Substitutions in an antibody Fv against a Ruminococcus HPr protein

The target was an HPr family phosphocarrier protein from Ruminococcus sp.

Target sequence: MVSKKVTLVNAQGFHMRPADDFVNAVKKFPCKVTMMHNGKSVNLMNKMFIIASAIKCGQEVEIICDGPEEEAALAELTGMIENGFGE

Starting heavy (HC) and light (LC) variable domains, each numbered sequentially: VH: QVQLVQSGAEVKKPGSSVKVSCKASGGTFKHSIDSWVRQAPGQGLEWMGGIVLHIGEANYAQKFQGRVTITADESTSTAYMELSSLRSEDTAVYYCARIQVKEVGGRIVFDYQLEIWGQGTTVTVSS VL: QSALTQPASVSASPGQSITISCTGTSSDVIYKGGVSWYQQHPGKAPKLLIFDTDKRPSGVSHRFSGSKSGNTASLTISGLQAEDEADYYCASDDDDSYDVFGTGTKVTVL

Backbone model:
Amino acid sequence: MVSKKVTLVNAQGFHMRPADDFVNAVKKFPCKVTMMHNGKSVNLMNKMFIIASAIKCGQEVEIICDGPEEEAALAELTGMIENGFGE
Amino acid sequence: QVQLVQSGAEVKKPGSSVKVSCKASGGTFKHSIDSWVRQAPGQGLEWMGGIVLHIGEANYAQKFQGRVTITADESTSTAYMELSSLRSEDTAVYYCARIQVKEVGGRIVFDYQLEIWGQGTTVTVSS
Amino acid sequence: QSALTQPASVSASPGQSITISCTGTSSDVIYKGGVSWYQQHPGKAPKLLIFDTDKRPSGVSHRFSGSKSGNTASLTISGLQAEDEADYYCASDDDDSYDVFGTGTKVTVL
């Protein structure tokens, strides 16, 4: 099990396109992925729940990967957030 | 005490459109995910799409893409589902459902245990 | 086709236990995601019984329990009562498959 805390840097945060891109990336990996925001987990299997969480620029999340390919998953998923989803 | 109240039954001709409303009453319900599910006579449940009320972002089932539009008015806690190009096989009961939220320490937290369904709206499509 | 298959009907006598299966057809739909279960009496809106595979909302009887193994989720109704006669649907919250309900199971109390 590996984890990393990362801060959103794109101006609109987890809006529709970043949420969709993130869900699709999570689904590529065989490990379990959990995202924590303000002490609560966010459902990563449905982009509507990520969007509804209204996670904004400057806010911190923790990404937790547990299982096969956990290190590769953590690197890719946190990289997406740190790169601001290319925005 | 929060209830979802849907608009009344409708009879429509093929090729027309229907717009069903779903309004929260009996409390504040500004932050939610609203889903639309239909059920044809004697058939199972079929998800059509949903909207995040406080954001205004909608997502649709592929089967209905291009025919369904889901919108929301957060100020009145009301969602709308419009289905166009109606056919006889669109005859069904149309339900809205919402996942309620809590505010904890000034933050929005989803309470996945608090799912509420509207009473249903019967739409009949016939010549 | 539905990605979630349920038996068409199940019946048992009062006091017995029944289990309703919900199986994904060929994907990780159930394996990776949570499963919800709904009860629907004739002419009524569905009622949520189980969310996130095995959790009950407040006010739902402990006679209803959920579980998951591999690509199959199960709803168990113990101590079957007459009012349990209804249709039951599973649903997945995996991917965009919040749009996927199971085929439905009619429960008959003999």
């Amino acid at each position: 099990m590996v984890s990393k805390k990362v801060t959103l840097v794109n101006a609109q945060g987890f809006h529709m396109r970043p949420a969709d891109d993130f869900v699709n990336a999570v689904k590529k990996f065989p490990c379990k992925v959990t995202m924590m925001h303000n002490g609560k987990s966010v459902n990563l299997m449905n982009k509507m729940f990520i969007i509804a969480s209204a996670i904004k620029c400057g806010q911190e999340v923790e990404i937790i990967c547990d299982g096969p390919e956990e290190e590769a998953a953590l690197a890719e998923l946190t990289g997406m957030i740190e790169n601001g989803f290319g925005e | 005490q929060v209830q979802l109240v849907q608009s009344g039954a409708e009879v429509k001709k093929p090729g027309s459109s229907v717009k069903v409303s779903c309004k929260a009453s009996g409390g504040t319900f500004k932050h939610s995910i609203d889903s639309w599910v239909r059920q044809a006579p004697g058939q199972g449940l079929e998800w059509m799409g949903g909207i995040v009320l406080h954001i205004g972002e909608a997502n649709y089932a592929q089967k209905f893409q291009g025919r369904v539009t889901i919108t929301a008015d957060e100020s009145t806690s009301t969602a709308y589902m419009e289905l166009s190009s109606l056919r006889s096989e669109d005859t069904a009961v149309y339900y809205c459902a919402r996942i309620q939220v809590k505010e904890v320490g000034g933050r929005i937290v989803f309470d996945y245990q608090l799912e509420i369904w509207g009473q249903g709206t019967t739409v009949t499509v016939s010549s | 086709q539905s990605a979630l298959t349920q038996p068409a009907s199940v019946s048992a006598s009062p006091g017995q236990s029944i289990t309703i299966s919900c199986t994904g057809t060929s994907s990780d739909v159930i394996y990776k995601g949570g499963v919800s279960w709904y009860q629907q009496h004739p002419g009524k809106a569905p009622k949520l019984l189980i969310f996130d595979t095995d959790k009950r909302p407040s006010g739902v009887s402990h006679r209803f329990s959920g579980s998951k193994s591999g690509n199959t989720a199960s709803l168990t109704i113990s101590g079957l009562q007459a009012e349990d006669e209804a249709d039951y649907y599973c649903a997945s919250d995996d991917d965009d498959s919040y749009d996927v309900f199971g085929t439905g199971t009619k429960v008959t109390v003999l």

All structures and binding changes here were predicted by computation, and none was checked by measurement.

The first trial made HC I99Q in CDR-H3, where isoleucine lay against target Phe49. Predicted affinity stood about level with that of the starting design, which remained the incumbent. Glutamine kept the contact, perhaps through its methylene groups.

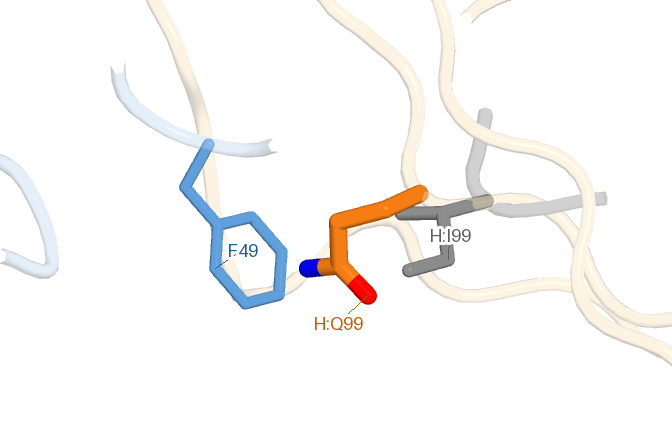
HC I99Q beside target Phe49, with the old side chain gray, the new one orange and target residues blue. These views use one predicted model apiece and draw its polar contacts as dashes; some don't hold up in repeat predictions, and the text doesn't count them.

LC G34P replaced a CDR-L1 glycine that had no steady target contact. The modelled interaction was strengthened, and this variant became the incumbent. Proline met target Asn43, and LC Asp93 gained a hydrogen bond to target Asn46, although LC Asp95 lost its bonds to target Lys27 and Met45. The ring probably supplied packing surface while stiffening the loop.

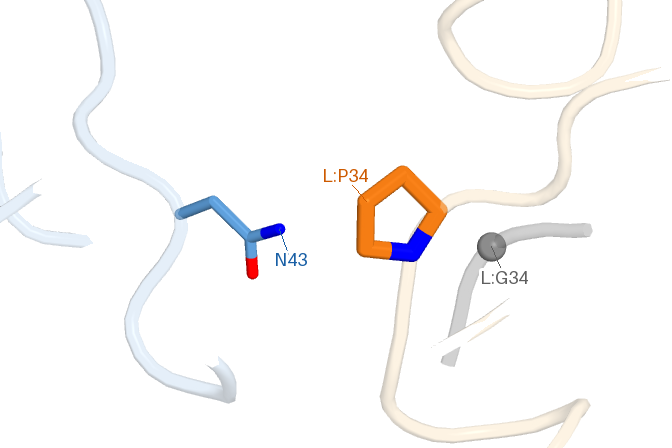
LC G34P beside target Asn43.

HC I55D put a carboxylate in CDR-H2, where isoleucine touched target Ile51. In prediction, the binder performed much like the incumbent, which was kept. Aspartate made no lasting contact, and HC His54 let go of target Ala52, suggesting that this part of the loop contributed little.

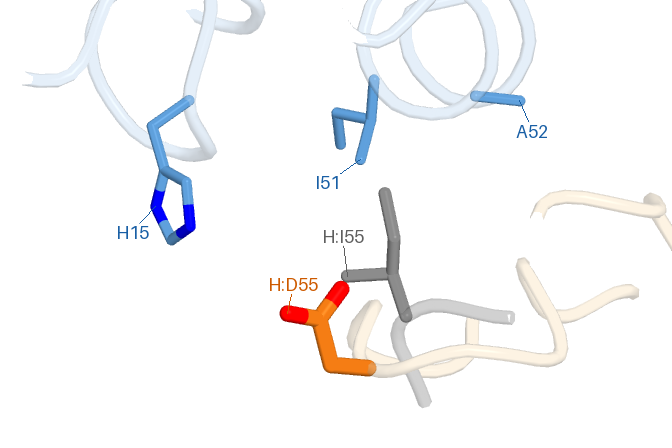
HC I55D with target His15, Ile51 and Ala52.

LC P34S exchanged the proline resting on target Asn43 for serine. Next to the incumbent, the variant was predicted to bind worse. Serine did not hold Asn43, and the bond from LC Asp93 to target Asn46 disappeared. Like glycine, serine presumably lacked the shape and rigidity that proline offered.

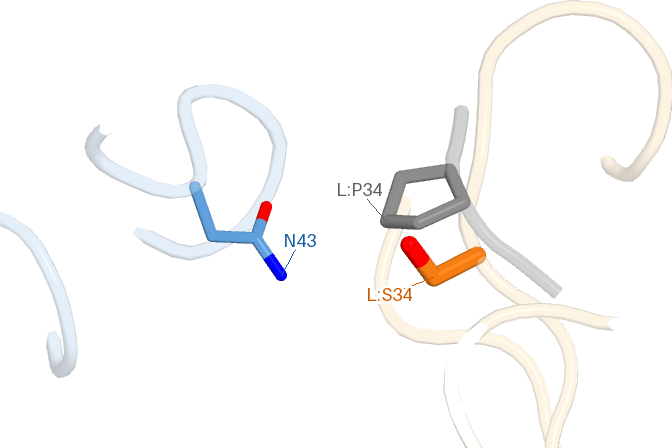
LC P34S beside target Asn43.

HC V52E changed a CDR-H2 valine nestled against target Met48 and Ala52. Predicted binding was severely impaired. No reliable arrangement of the complex emerged, likely because a charge placed against this nonpolar helix would shed its water without finding a partner.

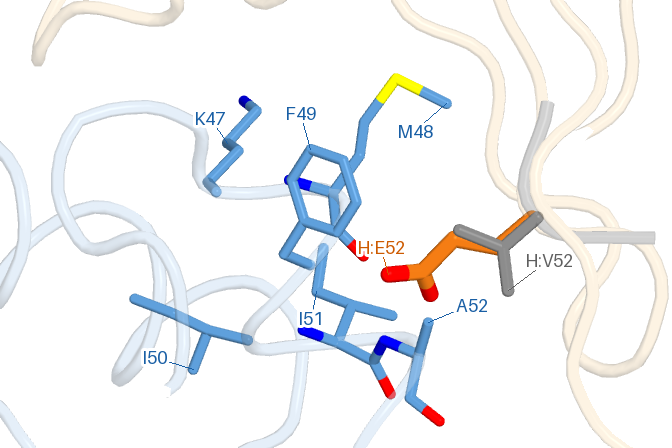
HC V52E laid onto the earlier design's pose, with target Lys47 through Ala52.

HC I33R altered a CDR-H1 isoleucine in contact with target Met48, Phe49 and Ala52. The binder was expected to hold the target far less tightly. Its placement was too uncertain for contacts to be read, but a long, charged arginine plausibly fitted poorly on this hydrophobic patch.

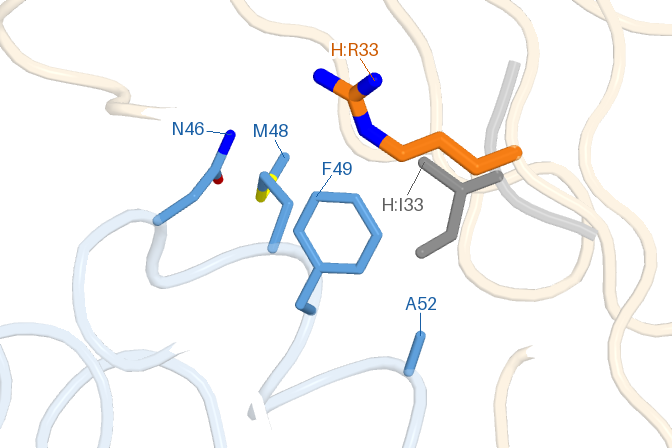
HC I33R with target Asn46, Met48, Phe49 and Ala52.

LC G33H added a side chain where a CDR-L1 glycine only grazed target Met45. Computed affinity fell below the incumbent's. Histidine reached Met45, but LC Pro34 left target Asn43 and LC Asp93 lost its bond to target Asn46. The added bulk seemed to cost more in neighboring contacts than it earned.

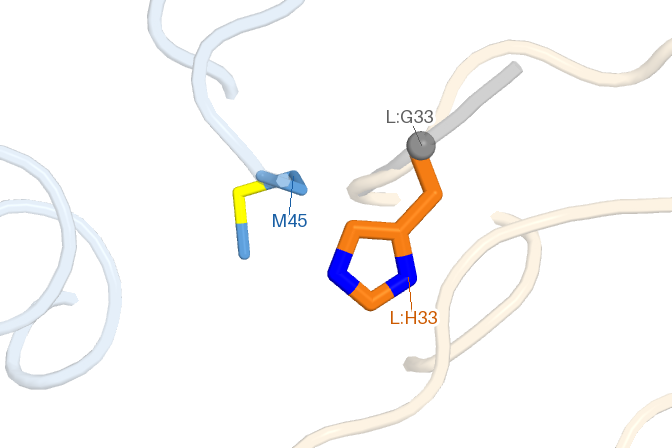
LC G33H beside target Met45.

HC I33K returned to the isoleucine covering target Met48, Phe49 and Ala52. The predicted interaction was greatly weakened, and the model settled on no trustworthy pose. Lysine is slimmer than arginine, so their shared charge and length were the likelier problem.

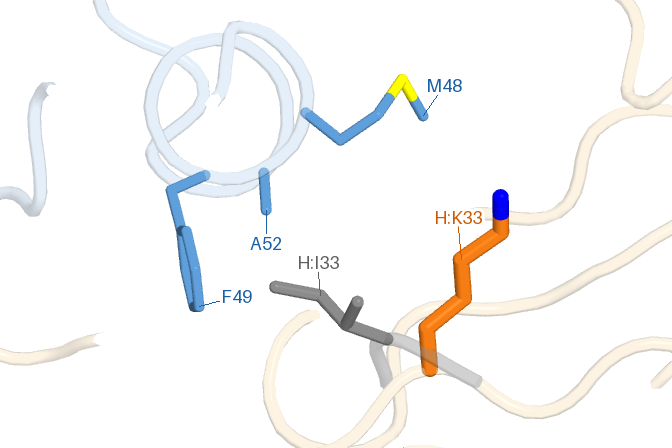
HC I33K with target Met48, Phe49 and Ala52.

HC I108A and HC F110W came together in CDR-H3, where isoleucine touched target Ser53 and phenylalanine touched target Phe49, Ala52 and Ser53. The binder was predicted to underperform the incumbent by a wide margin. Alanine lost contact, and tryptophan retained only Phe49 and Ala52. Lost packing or crowding by the larger ring could have been responsible, but the substitutions were not separated.

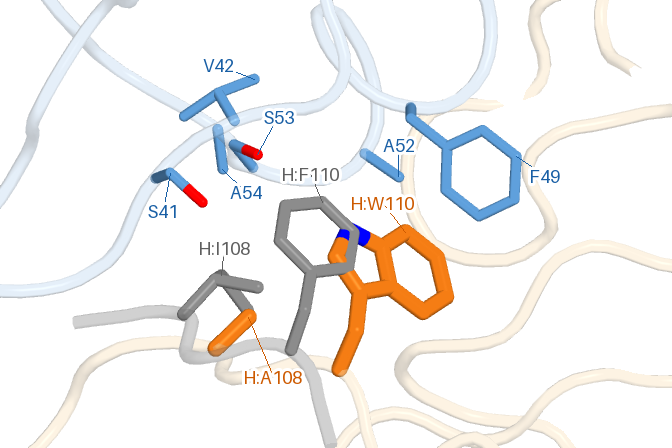
HC I108A and F110W with target Phe49, Ala52, Ser53 and nearby residues.

LC Y98R replaced a CDR-L3 tyrosine lying on target Asn46. The variant was predicted to bind about equally well and was not adopted. Arginine found no steady partner, which suggested that the tyrosine contact was dispensable.

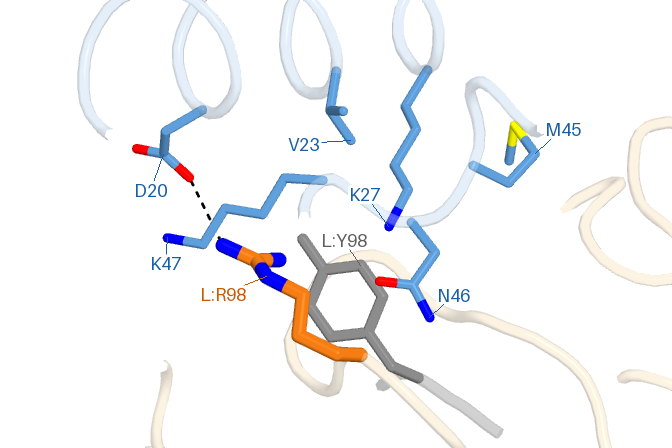
LC Y98R with target Met45, Asn46, Lys47 and nearby residues.

HC E57Y changed a CDR-H2 glutamate that touched only target Met16 in the incumbent. Predicted binding improved, and the substitution was carried forward alongside LC G34P. Tyrosine spread across target Met16, Lys47, Met48 and Ile51 and hydrogen-bonded to Lys47. An aromatic ring with a polar tip probably suited this largely nonpolar surface better than a carboxylate did. CDR-L3 contacts also shifted: LC Asp94 formed a salt bridge with target Lys27, and LC Asp95 took over from LC Asp93 at target Met45 and Asn46.

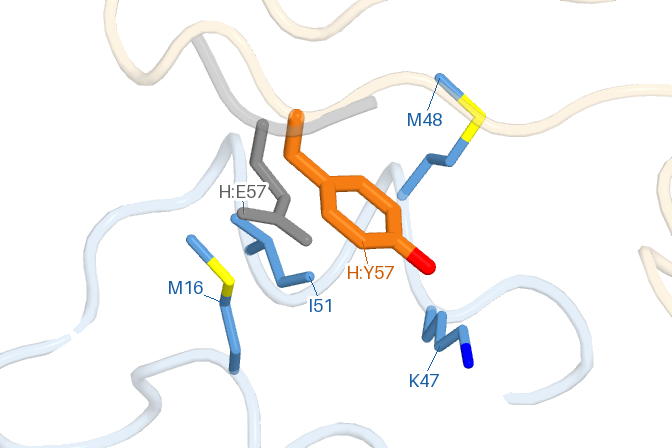
HC E57Y with target Met16, Lys47, Met48 and Ile51.

LC K32R replaced a CDR-L1 lysine that hydrogen-bonded to the backbone of target Lys27 and Phe29 and leaned on target Met45. The binder was expected to bind much less tightly. Arginine kept Phe29 and Met45 and added target Pro30, but lost the Lys27 bond. Although the charge was conserved, its broad, flat tip apparently could not copy the geometry of lysine's compact amine.

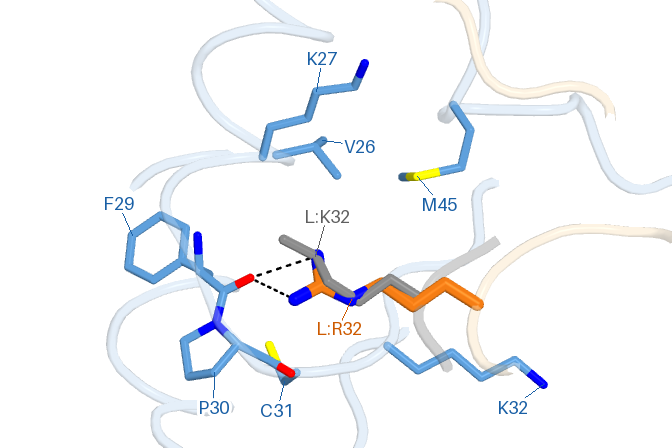
LC K32R with target Lys27, Phe29, Pro30, Met45 and their neighbors.

The next trial combined HC I55D, at the isoleucine touching target Ile51, with LC K32R, at the lysine bonded to target Lys27 and Phe29. Predicted affinity stood below the incumbent's. Aspartate stayed against Ile51, while arginine bonded to Lys27 but missed Phe29. Earlier trials pointed to arginine as the likely cause, since it again failed to bridge those backbone sites. The contacts did not explain why this loss was milder.

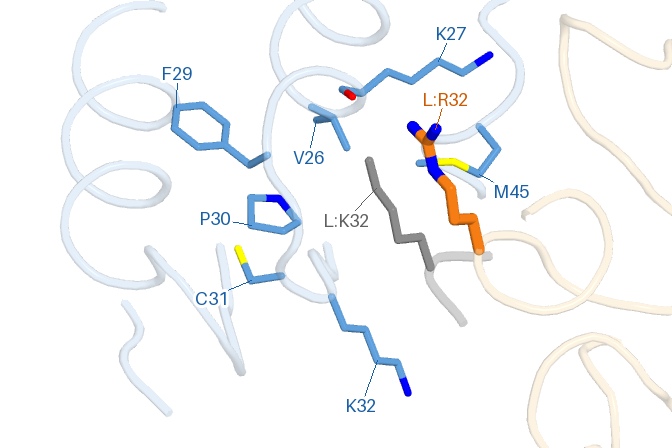
LC K32R in the combined variant, with target Lys27, Phe29, Met45 and their neighbors.

LC S97D changed a CDR-L3 serine with no stable hold on the target. The modelled interaction was roughly preserved, and the incumbent stayed. Aspartate also found no partner, and the salt bridge from LC Asp94 to target Lys27 vanished. Extra negative charge brought no evident benefit.

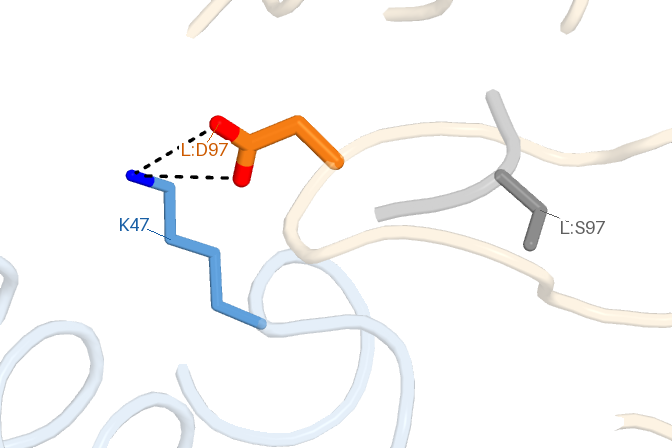
LC S97D near target Lys47, with the old binder laid onto the new pose.

HC I108L and LC Y31M replaced the isoleucine on target Ser53 and a CDR-L1 tyrosine on target Lys32. In prediction, the binder fell far short of the incumbent. Leucine still touched Ser53, whereas methionine lost contact. That made the missing aromatic ring a suspect, though neither substitution was tried alone.

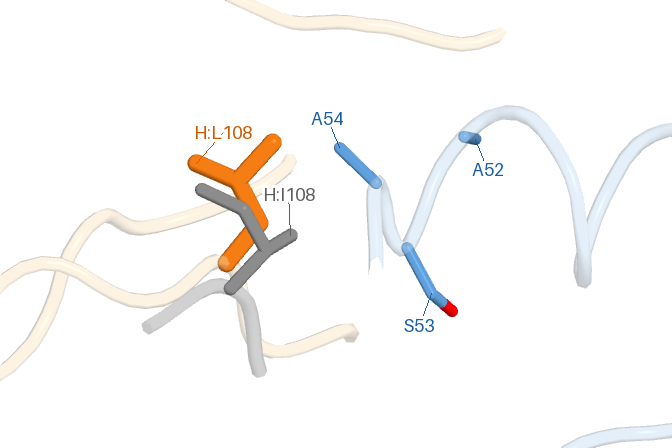
HC I108L with target Ala52, Ser53 and Ala54.

HC F110V shrank the CDR-H3 residue lying across target Phe49, Ala52 and Ser53. The variant was predicted to bind about as well as the incumbent and was set aside. Valine touched only Ala52, while HC Ile108 gained target Ala54, perhaps compensating for the missing ring.

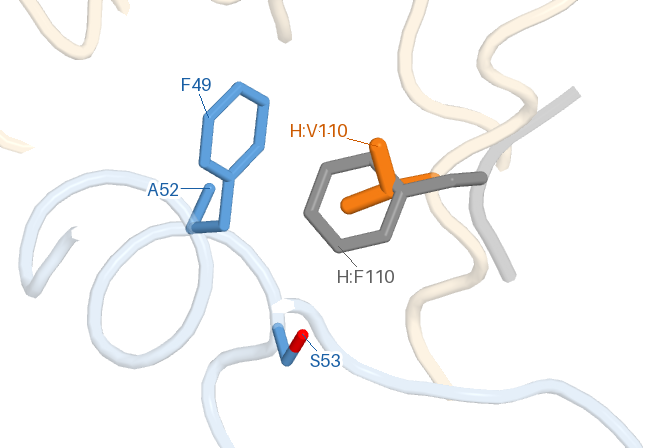
HC F110V with target Phe49, Ala52 and Ser53.

HC F110V, at that same phenylalanine, was then paired with LC D93W, at a CDR-L3 aspartate that touched target Phe49 and bonded through its backbone to target Asn46. Predicted binding improved, making this variant the incumbent. Valine again touched only Ala52, and tryptophan kept the aspartate's contacts. HC Asn59 gained a hydrogen bond to target Asn46, and HC Tyr112 reached target Asn43. Because F110V alone had changed little, tryptophan probably drove the gain by offering Phe49 an aromatic neighbor in place of a charge, although it may have needed the valine.

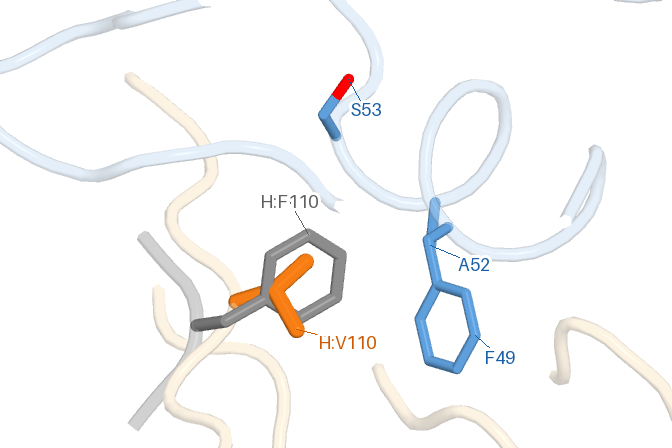
HC F110V in the variant also carrying LC D93W, with target Phe49, Ala52 and Ser53.

The best design overall therefore carried HC E57Y, HC F110V, LC G34P and LC D93W. It had a confidently modelled interface and was predicted to bind far better than the starting design.

Final sequences: VH: QVQLVQSGAEVKKPGSSVKVSCKASGGTFKHSIDSWVRQAPGQGLEWMGGIVLHIGYANYAQKFQGRVTITADESTSTAYMELSSLRSEDTAVYYCARIQVKEVGGRIVVDYQLEIWGQGTTVTVSS VL: QSALTQPASVSASPGQSITISCTGTSSDVIYKGPVSWYQQHPGKAPKLLIFDTDKRPSGVSHRFSGSKSGNTASLTISGLQAEDEADYYCASWDDDSYDVFGTGTKVTVL

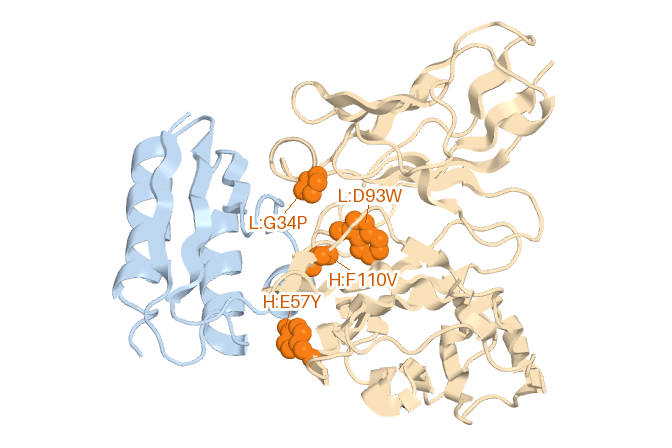
The final complex, with the target pale blue, the binder pale orange and side chains differing from the start as orange spheres.

The predictions favored nonpolar coverage of the target helix bearing Met48, Phe49, Ile51 and Ala52. That meant compact hydrophobic residues at HC 33 and 52, tyrosine at HC 57 extending to target Met16, and tryptophan at LC 93, at least with valine at HC 110. Around this patch, they favored proline at LC 34 against target Asn43, glycine at LC 33, and lysine at LC 32 for the backbone of target Lys27 and Phe29. LC Asp94, Asp95 and Asp96 complemented the target's charge at Lys27 and Lys47, though they were never varied. Keeping HC Ile108 and LC Tyr31 looked prudent, on evidence from paired substitutions only, while HC 55, HC 99, LC 97 and LC 98 tolerated the changes tried. The clearest things to avoid, by prediction, were charges at HC 33 or 52 and arginine at LC 32, followed by histidine at LC 33 and giving up the proline at LC 34.